# Tuning a minibinder against the ribonuclease VapC

The target was the archaeal ribonuclease VapC.

Target sequence: MTDDPGTTPVFVDTSAWYAIFDEDDARHARATAVREAILAGDLMYRPIYTTSHVLGELATLLLRNSHDAASKALQQIRSSPNVTVIHADRVAFDAAVTEFDRYDDQEISLVDHLTSVLADERNIDRIFAFDGDFRTLGFTVVPKDTGEP

Starting binder: SDEYRRRARRLLQRLDDENASPARRRRRRAFLRALARREGDEALEEFLDAMEEAESDEEYRAALRAAMRAYQGR

Predicted starting complex, target first:
């Protein structure tokens, strides 16, 4: 029996979740292709991290579609054994606010800054996202930077 | 505390990553300062001041290595 290749942690942003759960999103095909590649074992992304703040944003966006869409997405994410939802402590949140204030000439959300702070602490290099400026924040963006799948 | 010291040590080690972008390194220093401030760790804040005030890569690395030694040893 050969050992599997090493896994790489990945952080999932609101834009990636939204593209997965809204079939009408222009990025839906790309988002589901990444998800399918992870499920098939072609991309060894584990653990999958996200935040309660991201889930709050996601539910708010999906509510525009329907309450059922938002509830279903939350249920699927929260029940997935490979997904860890991070509840940031005060120090991480305050650090994100400081970053938000520092980037005062850019439209980078507080939630994106929180993702960046938490990813920095956990040495996570890759963010699954379609908008937000994670490349500017120093991350490799899945799929744009990786060409994956 | 033991948890604080483990977090501080790990963040200091991540600052030694030459492949991390300047943005990530600055963000890590800022987060480490917030942790140190909450804990009342003035020594770590002084190391971080030295890193930020460094006028050369040599001065920066010297300050970083001094901090790392303080959090590795007993």
């Amino acid at each position: 029996m050969t050992d599997d290749p090493g896994t790489t942690p990945v952080f999932v942003d609101t834009s990636a979740w939204y593209a997965i759960f809204d079939e009408d999103d222009a990025r839906h095909a790309r988002a589901t292709a990444v998800r399918e590649a992870i499920l098939a074992g072609d991309l060894m992304y584990r653990p999958i991290y996200t935040t309660s703040h991201v889930l709050g944003e996601l539910a708010t966006l999906l509510l525009r579609n329907s309450h059922d869409a938002a509830s279903k997405a939350l249920q699927q994410i929260r029940s997935s054994p490979n997904v860890t939802v991070i509840h940031a402590d005060r120090v991480a949140f305050d650090a994100a606010v400081t970053e938000f204030d520092r980037y005062d000439d850019q439209e980078i959300s507080l939630v994106d800054h929180l993702t960046s702070v938490l990813a920095d602490e956990r040495n996570i290099d890759r963010i699954f996202a379609f908008d937000g400026d994670f490349r500017t924040l120093g991350f490799t963006v899945v799929p744009k930077d990786t060409g994956e799948p | 505390s033991d948890e604080y010291r483990r977090r501080a040590r790990r963040l200091l080690q991540r600052l030694d990553d030459e492949n991390a972008s300047p943005a990530r390194r600055r963000r890590r220093r800022a987060f480490l300062r917030a942790l140190a401030r909450r804990e009342g760790d003035e020594a770590l804040e002084e190391f971080l001041d030295a890193m930020e005030e460094a006028e050369s890569d040599e001065e920066y690395r010297a300050a970083l290595r001094a901090a790392m030694r303080a959090y590795q040893g007993r």

All structures and effects on binding described here were predicted by computer rather than measured.

## The two helices facing the target

The first step was A23P, in the binder's second helix, where Ala23 only grazed the target's Tyr103, Thr136 and Leu137. The variant was predicted to bind about equally well, so the starting design remained the parent sequence. Proline rested against target Leu137, but this small nonpolar contact apparently added little.

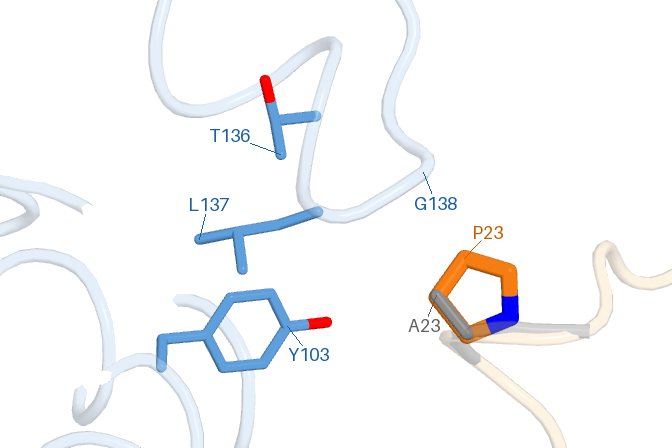
A23P near target Tyr103, Thr136 and Leu137, with the old side chain in gray, the new one in orange and target residues in blue. Throughout, dashed lines are the polar contacts of just the one model drawn; the text counts only contacts that most of the models share.

The next step combined L11K, A23L and L35K. Binder Leu11, in the first helix, lay at the edge of target Glu121, Ala23 was near Leu137, and Leu35 leaned on target Val91. The variant was expected to bind less avidly than the parent sequence and was dropped. Leu23 reached Leu137 and Lys35 stayed on Val91. Lys11 formed a salt bridge with Glu121, while binder Arg7 lost its bridges to target Asp89 and Glu121. The new lysine may have displaced a more useful partner, although no replacement was tested alone.

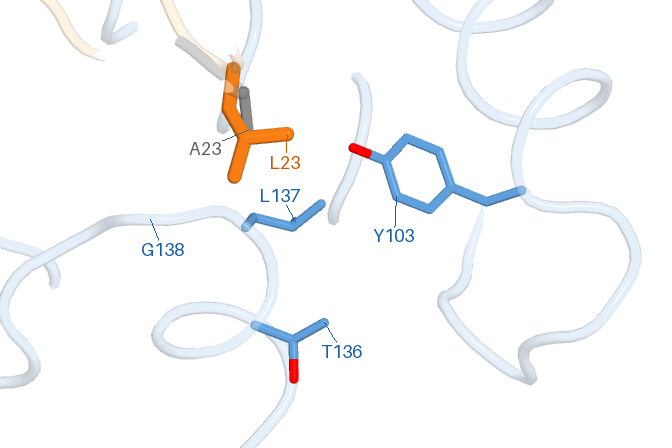
A23L beside target Tyr103, Thr136, Leu137 and Gly138.

R10L, R14N and F31L followed together. In the first helix, Arg10 had no steady contact, while Arg14 hydrogen-bonded to the backbone of target Glu121 and lay against Asn123. Phe31, in the second helix, covered target Val91, Ala92, Ala95, Val117 and Glu121. These replacements left the design a stronger predicted binder, and it became the parent sequence.

Leu10 made no steady contact either. Asn14 kept the backbone bond and added a hydrogen bond to Asn123, and Leu31 covered the same patch as phenylalanine. Binder Leu11 and Ala34 settled onto Glu121 and Val91 respectively, although binder Arg26 lost its salt bridge to target Glu99. Smaller side chains may have let the helices sit closer, but the credit belonged to the set.

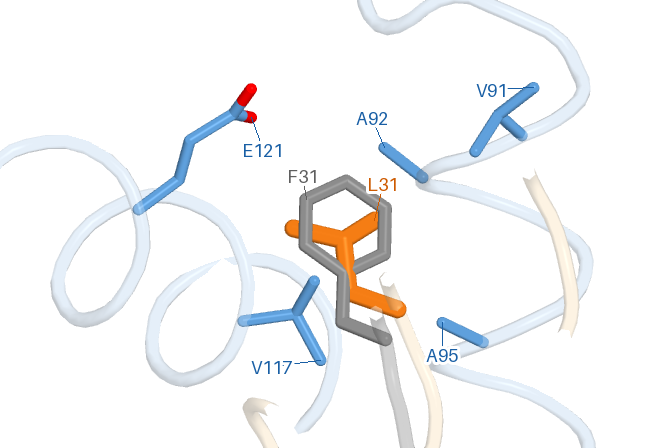
F31L among target Val91, Ala92, Ala95, Val117 and Glu121.

## The middle of the second helix and its neighbors

R27K, L31R and A34F came next. Binder Arg27 lay against target Glu99, Ser116 and Phe139, formed a salt bridge with Asp120 and hydrogen-bonded to the backbone of Leu137. Leu31 occupied the largely nonpolar patch around target Val117, and Ala34 touched Val91. The variant was predicted to bind far worse and was discarded. It could not be placed reliably on the target, so its contacts were unknown. Losing arginine's bonds, burying a charge and crowding Val91 were all possible causes.

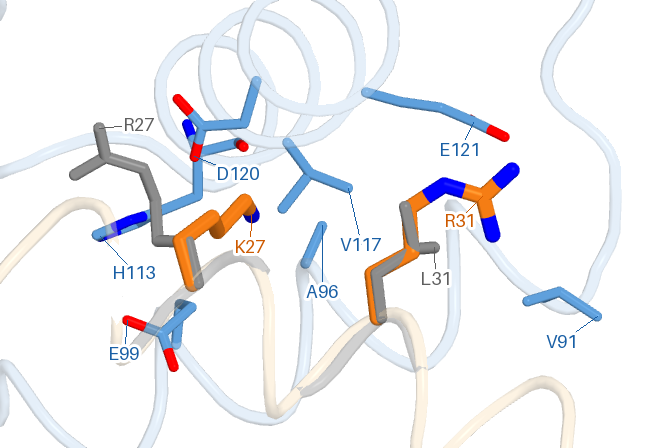
R27K and L31R laid onto the parent's pose, near target Val91, Glu99, Val117 and Asp120.

L31I alone changed the leucine that spanned the target from Val91 to Glu121. The variant was expected to bind less avidly than the parent sequence, and leucine stayed. Isoleucine held target Val117 and Glu121 but lost Val91, Ala92 and Ala95. The two residues are the same size, but isoleucine branches nearer the backbone, so shape probably made the difference.

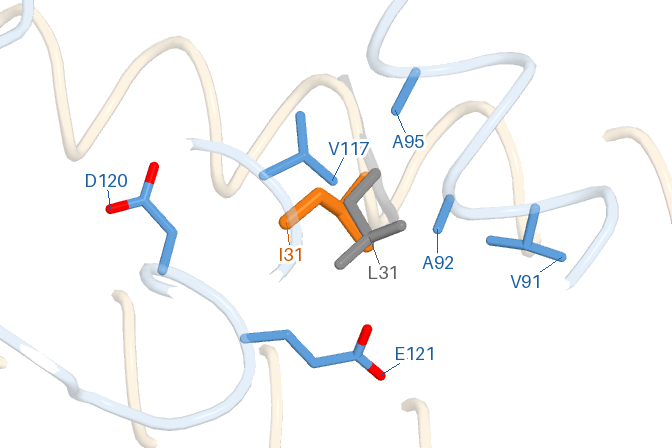
L31I with target Val91, Ala92, Ala95, Val117 and Glu121.

The following step joined R7N, L11P and R27K. Binder Arg7 bridged target Asp89 and Glu121 and touched Val91, Leu11 rested on Glu121, and Arg27 engaged Asp120 and Leu137. The replacements left a far weaker predicted binder, which was rejected. No dependable bound arrangement emerged. Proline tends to break helices, and both arginines had made salt bridges, so any of the changes could have contributed.

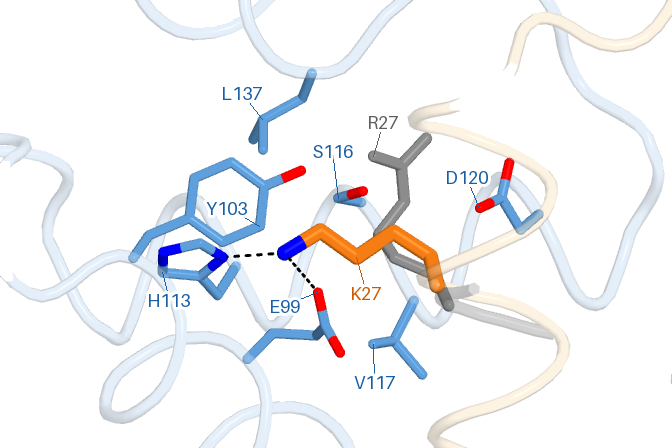
R27K near target Glu99, Ser116, Asp120 and Leu137.

A8L enlarged a first-helix residue with no lasting target contact. The variant was predicted to bind about equally well and was not kept. Leu8 also stayed off the target, and small packing shifts along the second helix seemed to have no net effect.

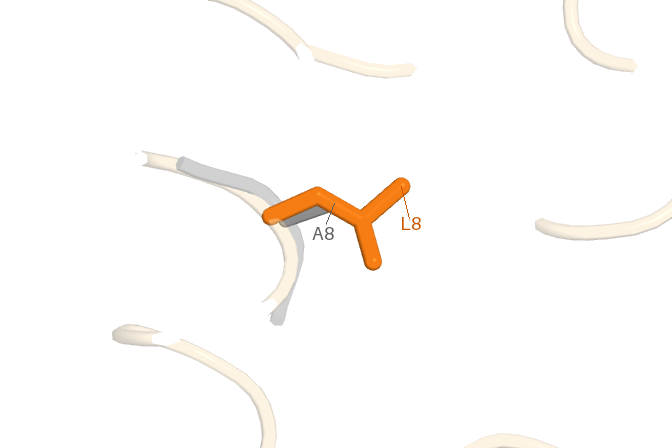
A8L, with no target residue close enough to be drawn.

N14Y, R27H and L35F were then combined. Binder Asn14 had hydrogen-bonded to target Glu121 and Asn123, Arg27 had held Asp120 and Leu137, and Leu35 had touched Val91. The variant was expected to bind far less avidly than the parent sequence and was dropped. Tyr14 lay against Asn123 without the hydrogen bonds, and Phe35 remained on Val91. His27 hydrogen-bonded to Asp120 but lost the salt bridge, the backbone bond, and contact with target Ser116 and Phe139. The rings probably could not reproduce the polar contacts, though their separate effects were unresolved.

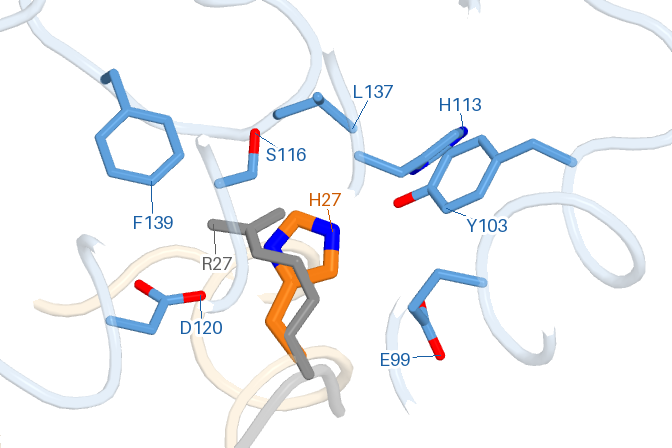
R27H among target Glu99, Ser116, Asp120, Leu137 and Phe139.

## Around target Asp120 and Arg90

R28G removed a second-helix side chain that hydrogen-bonded to target Asn123 and the backbone of Asp120. It left an about equally good predicted binder, and the parent sequence stood. Glycine made no steady contact, while binder Arg24 picked up Asn123 and released the backbone of target Ile124. Arg28's bonds therefore seemed replaceable, as exposed hydrogen bonds that compete with water often are.

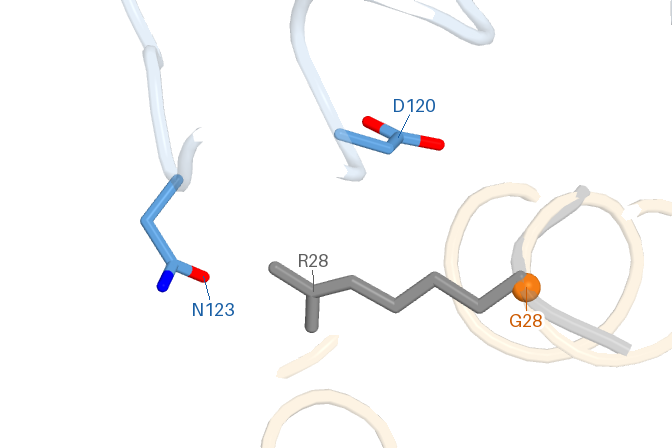
R28G beside target Asp120 and Asn123.

R38L, farther along the same helix, replaced an arginine that lay against target Val91 and Arg90, despite sharing the latter's charge. The variant was predicted to bind far worse and was rejected. With no trustworthy placement on the target, contacts could not explain the loss. Removing an apparent charge repulsion had not helped, perhaps because this position preferred a polar side chain.

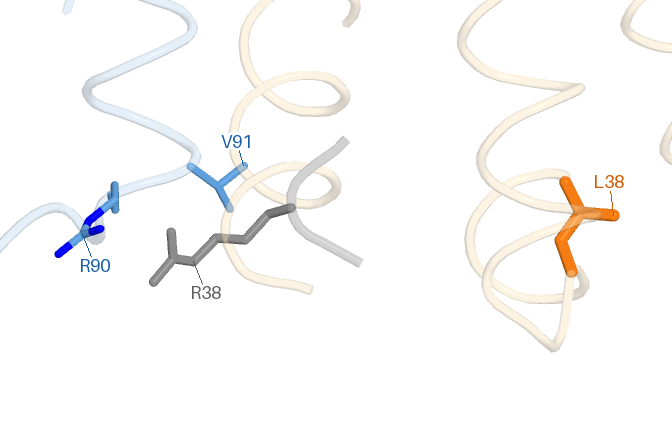
R38L laid onto the parent's pose, beside target Arg90 and Val91.

R28L returned to the arginine bonded to target Asp120 and Asn123. The variant was expected to bind more avidly than the parent sequence and took its place. Leu28 nestled against Asp120. Binder Asn14 switched from Asn123 to the Asp120 backbone, Arg24 took up Asn123, and Arg27 reached target Val117. Since glycine had been neutral, the gain probably came from leucine's packing and the adjustments around it, rather than from simply removing arginine.

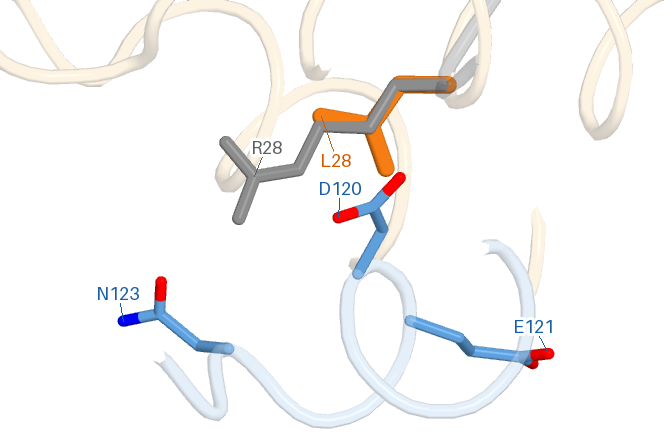
R28L with target Asp120, Glu121 and Asn123.

## Along the length of the second helix

The next step combined R24F, R26M and L31I. Binder Arg24 formed salt bridges with target Asp120 and Asp125 and hydrogen bonds with Asn123 and the Ile124 backbone. Arg26 lay against target Arg102, and Leu31 now sat on Ala95 and Val117. The replacements left a far weaker predicted binder and were discarded. Met26 and Ile31 kept those partners, but Phe24 merely rested on Asp120, and binder Asn14 lost its bond there. Loss of Arg24's polar network was a plausible cause, though L31I had already been unfavorable alone.

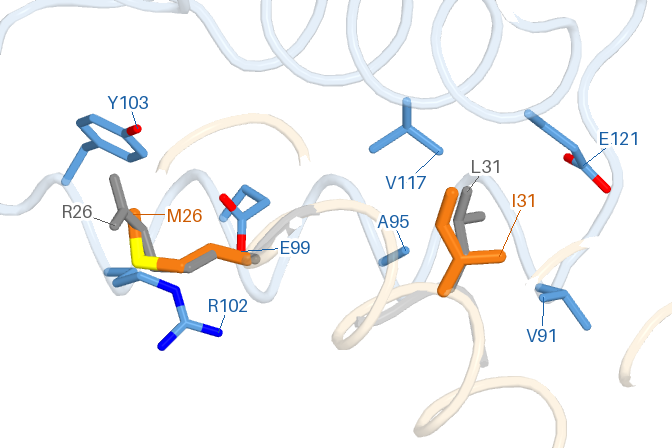
L31I and R26M near target Ala95, Glu99, Arg102 and Val117.

R26Y alone changed the arginine next to the target's positively charged Arg102. The variant was predicted to bind about equally well and was not adopted. Tyrosine lay against Arg102 too, suggesting that the neighboring like charges had cost little.

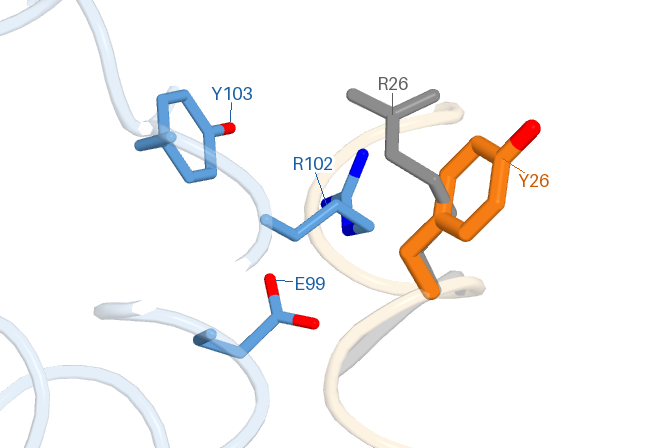
R26Y beside target Glu99, Arg102 and Tyr103.

L11I, A23P and R38Q followed. Binder Leu11 touched target Glu121, Ala23 skimmed Tyr103 and Leu137, and Arg38 leaned on Arg90. The variant was expected to bind about as well as the parent sequence, which was retained. Ile11 drew back from Glu121, Pro23 met Leu137, and Gln38 rested on target Val91. Glutamine's apparent acceptability fitted a polar preference at position 38, although the parent and accompanying replacements differed from those of the leucine step.

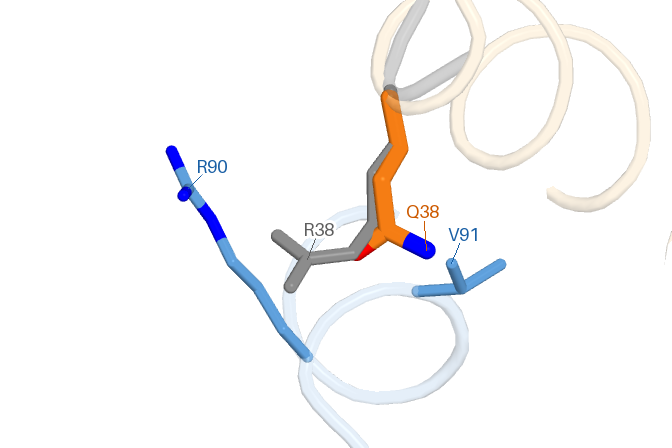
R38Q with target Arg90 and Val91.

L35H replaced a leucine resting on target Val91. It left a far weaker predicted binder and was dropped. Histidine still touched Val91, but packing was lost between binder Arg7 and Val91, binder Arg27 and Val117, and binder Ala30 and Ala95. A new hydrogen bond from binder Arg26 to target Tyr103 evidently did not compensate. The polar ring may have suited the valine poorly and shifted the binder's seating.

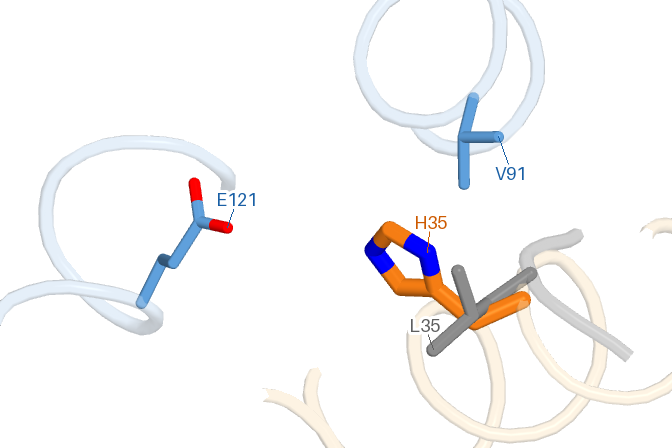
L35H near target Val91 and Glu121.

## The binder's periphery and the target's acidic residues

E45D shortened a third-helix residue that had no steady contact with the target. The variant was predicted to bind about equally well, and the parent sequence was unchanged. Asp45 made no steady contact either, and binder Ala30 slipped off target Thr98 at no apparent cost.

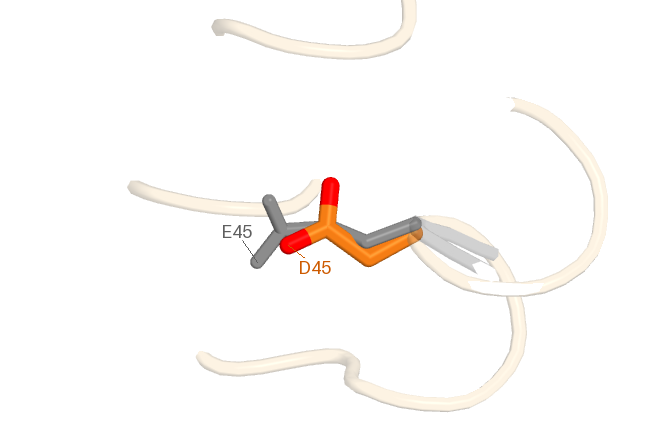
E45D, with no target residue near enough to be shown.

D17L, R24H and L28N were made together. Binder Asp17, in a loop, brushed target Asn123, Arg24 bridged Asp120 and Asp125, and Leu28 lay on Asp120. The variant was expected to bind less avidly than the parent sequence and was rejected. Leu17 remained marginal and Asn28 still touched Asp120. His24 hydrogen-bonded to Asp120 but made neither salt bridge. Being shorter and mostly uncharged, histidine was probably an incomplete substitute for arginine, though losing Leu28 may also have mattered.

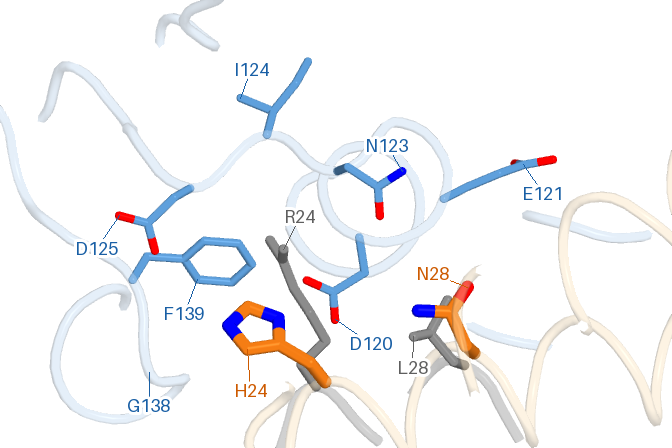
R24H and L28N among target Asp120, Asn123, Ile124 and Asp125.

R7V replaced the first-helix arginine that paired with target Asp89 and Glu121 and lay across Val91. It left a far weaker predicted binder and was not kept. No reliable complex was obtained. Valine is short and uncharged, so the likeliest reason was loss of the salt bridges tethering this helix.

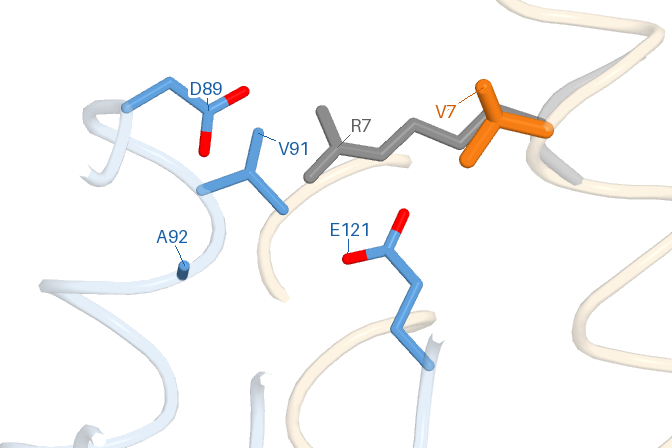
R7V laid onto the parent's pose, near target Asp89, Val91 and Glu121.

Another step combined N14S, L28V and A34G. Binder Asn14 bonded to the backbones of target Asp120 and Glu121, Leu28 rested on Asp120, and Ala34 touched Val91. The variant was predicted to bind far worse and was discarded. Ser14, Val28 and Gly34 only just reached target Asn123, Asp120 and Val91 respectively, and packing loosened at binder Arg7, Arg27 and Ala30. Each new residue was smaller, which probably left gaps, and glycine may also have weakened the helix.

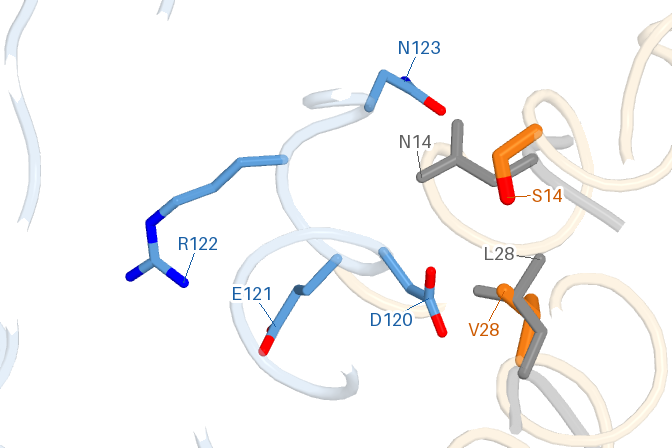
N14S and L28V beside target Asp120, Glu121, Arg122 and Asn123.

## The whole interface

The best design carried R10L, R14N and F31L from one step and R28L from another. It was predicted to bind far better than the starting design, with a confidently modelled interface.

Final binder: SDEYRRRARLLLQNLDDENASPARRRRLRALLRALARREGDEALEEFLDAMEEAESDEEYRAALRAAMRAYQGR

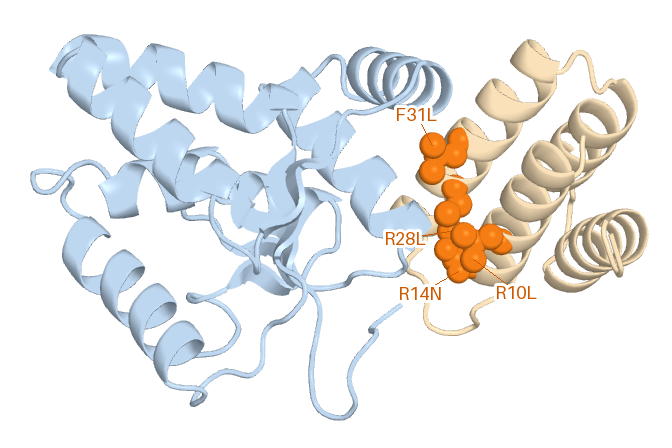
The final complex, with the target in pale blue, the binder in pale orange and side chains that differ from the start as orange spheres.

The predictions favored long, positively charged side chains facing the target's acidic residues: binder Arg7 at Asp89 and Glu121, Arg24 at Asp120 and Asp125, and Arg27 at Asp120 and the Leu137 backbone. The evidence was most direct for Arg7, since the other two were only replaced in combinations. Binder Asn14 complemented them with hydrogen bonds to the target backbone.

For packing, the predictions favored leucine at binder position 28 against target Asp120, at 31 on Ala95 and Val117, and at 35 on Val91, with binder Ala34 alongside. Position 38 appeared to need a long polar residue such as arginine or glutamine, whereas positions 8, 23, 26 and 45 tolerated replacements without benefit. The predictions argued against valine at 7, isoleucine at 31, histidine at 35 and leucine at 38, and against combinations that removed Arg24 or Arg27 or shrank positions 14, 28 and 34 together.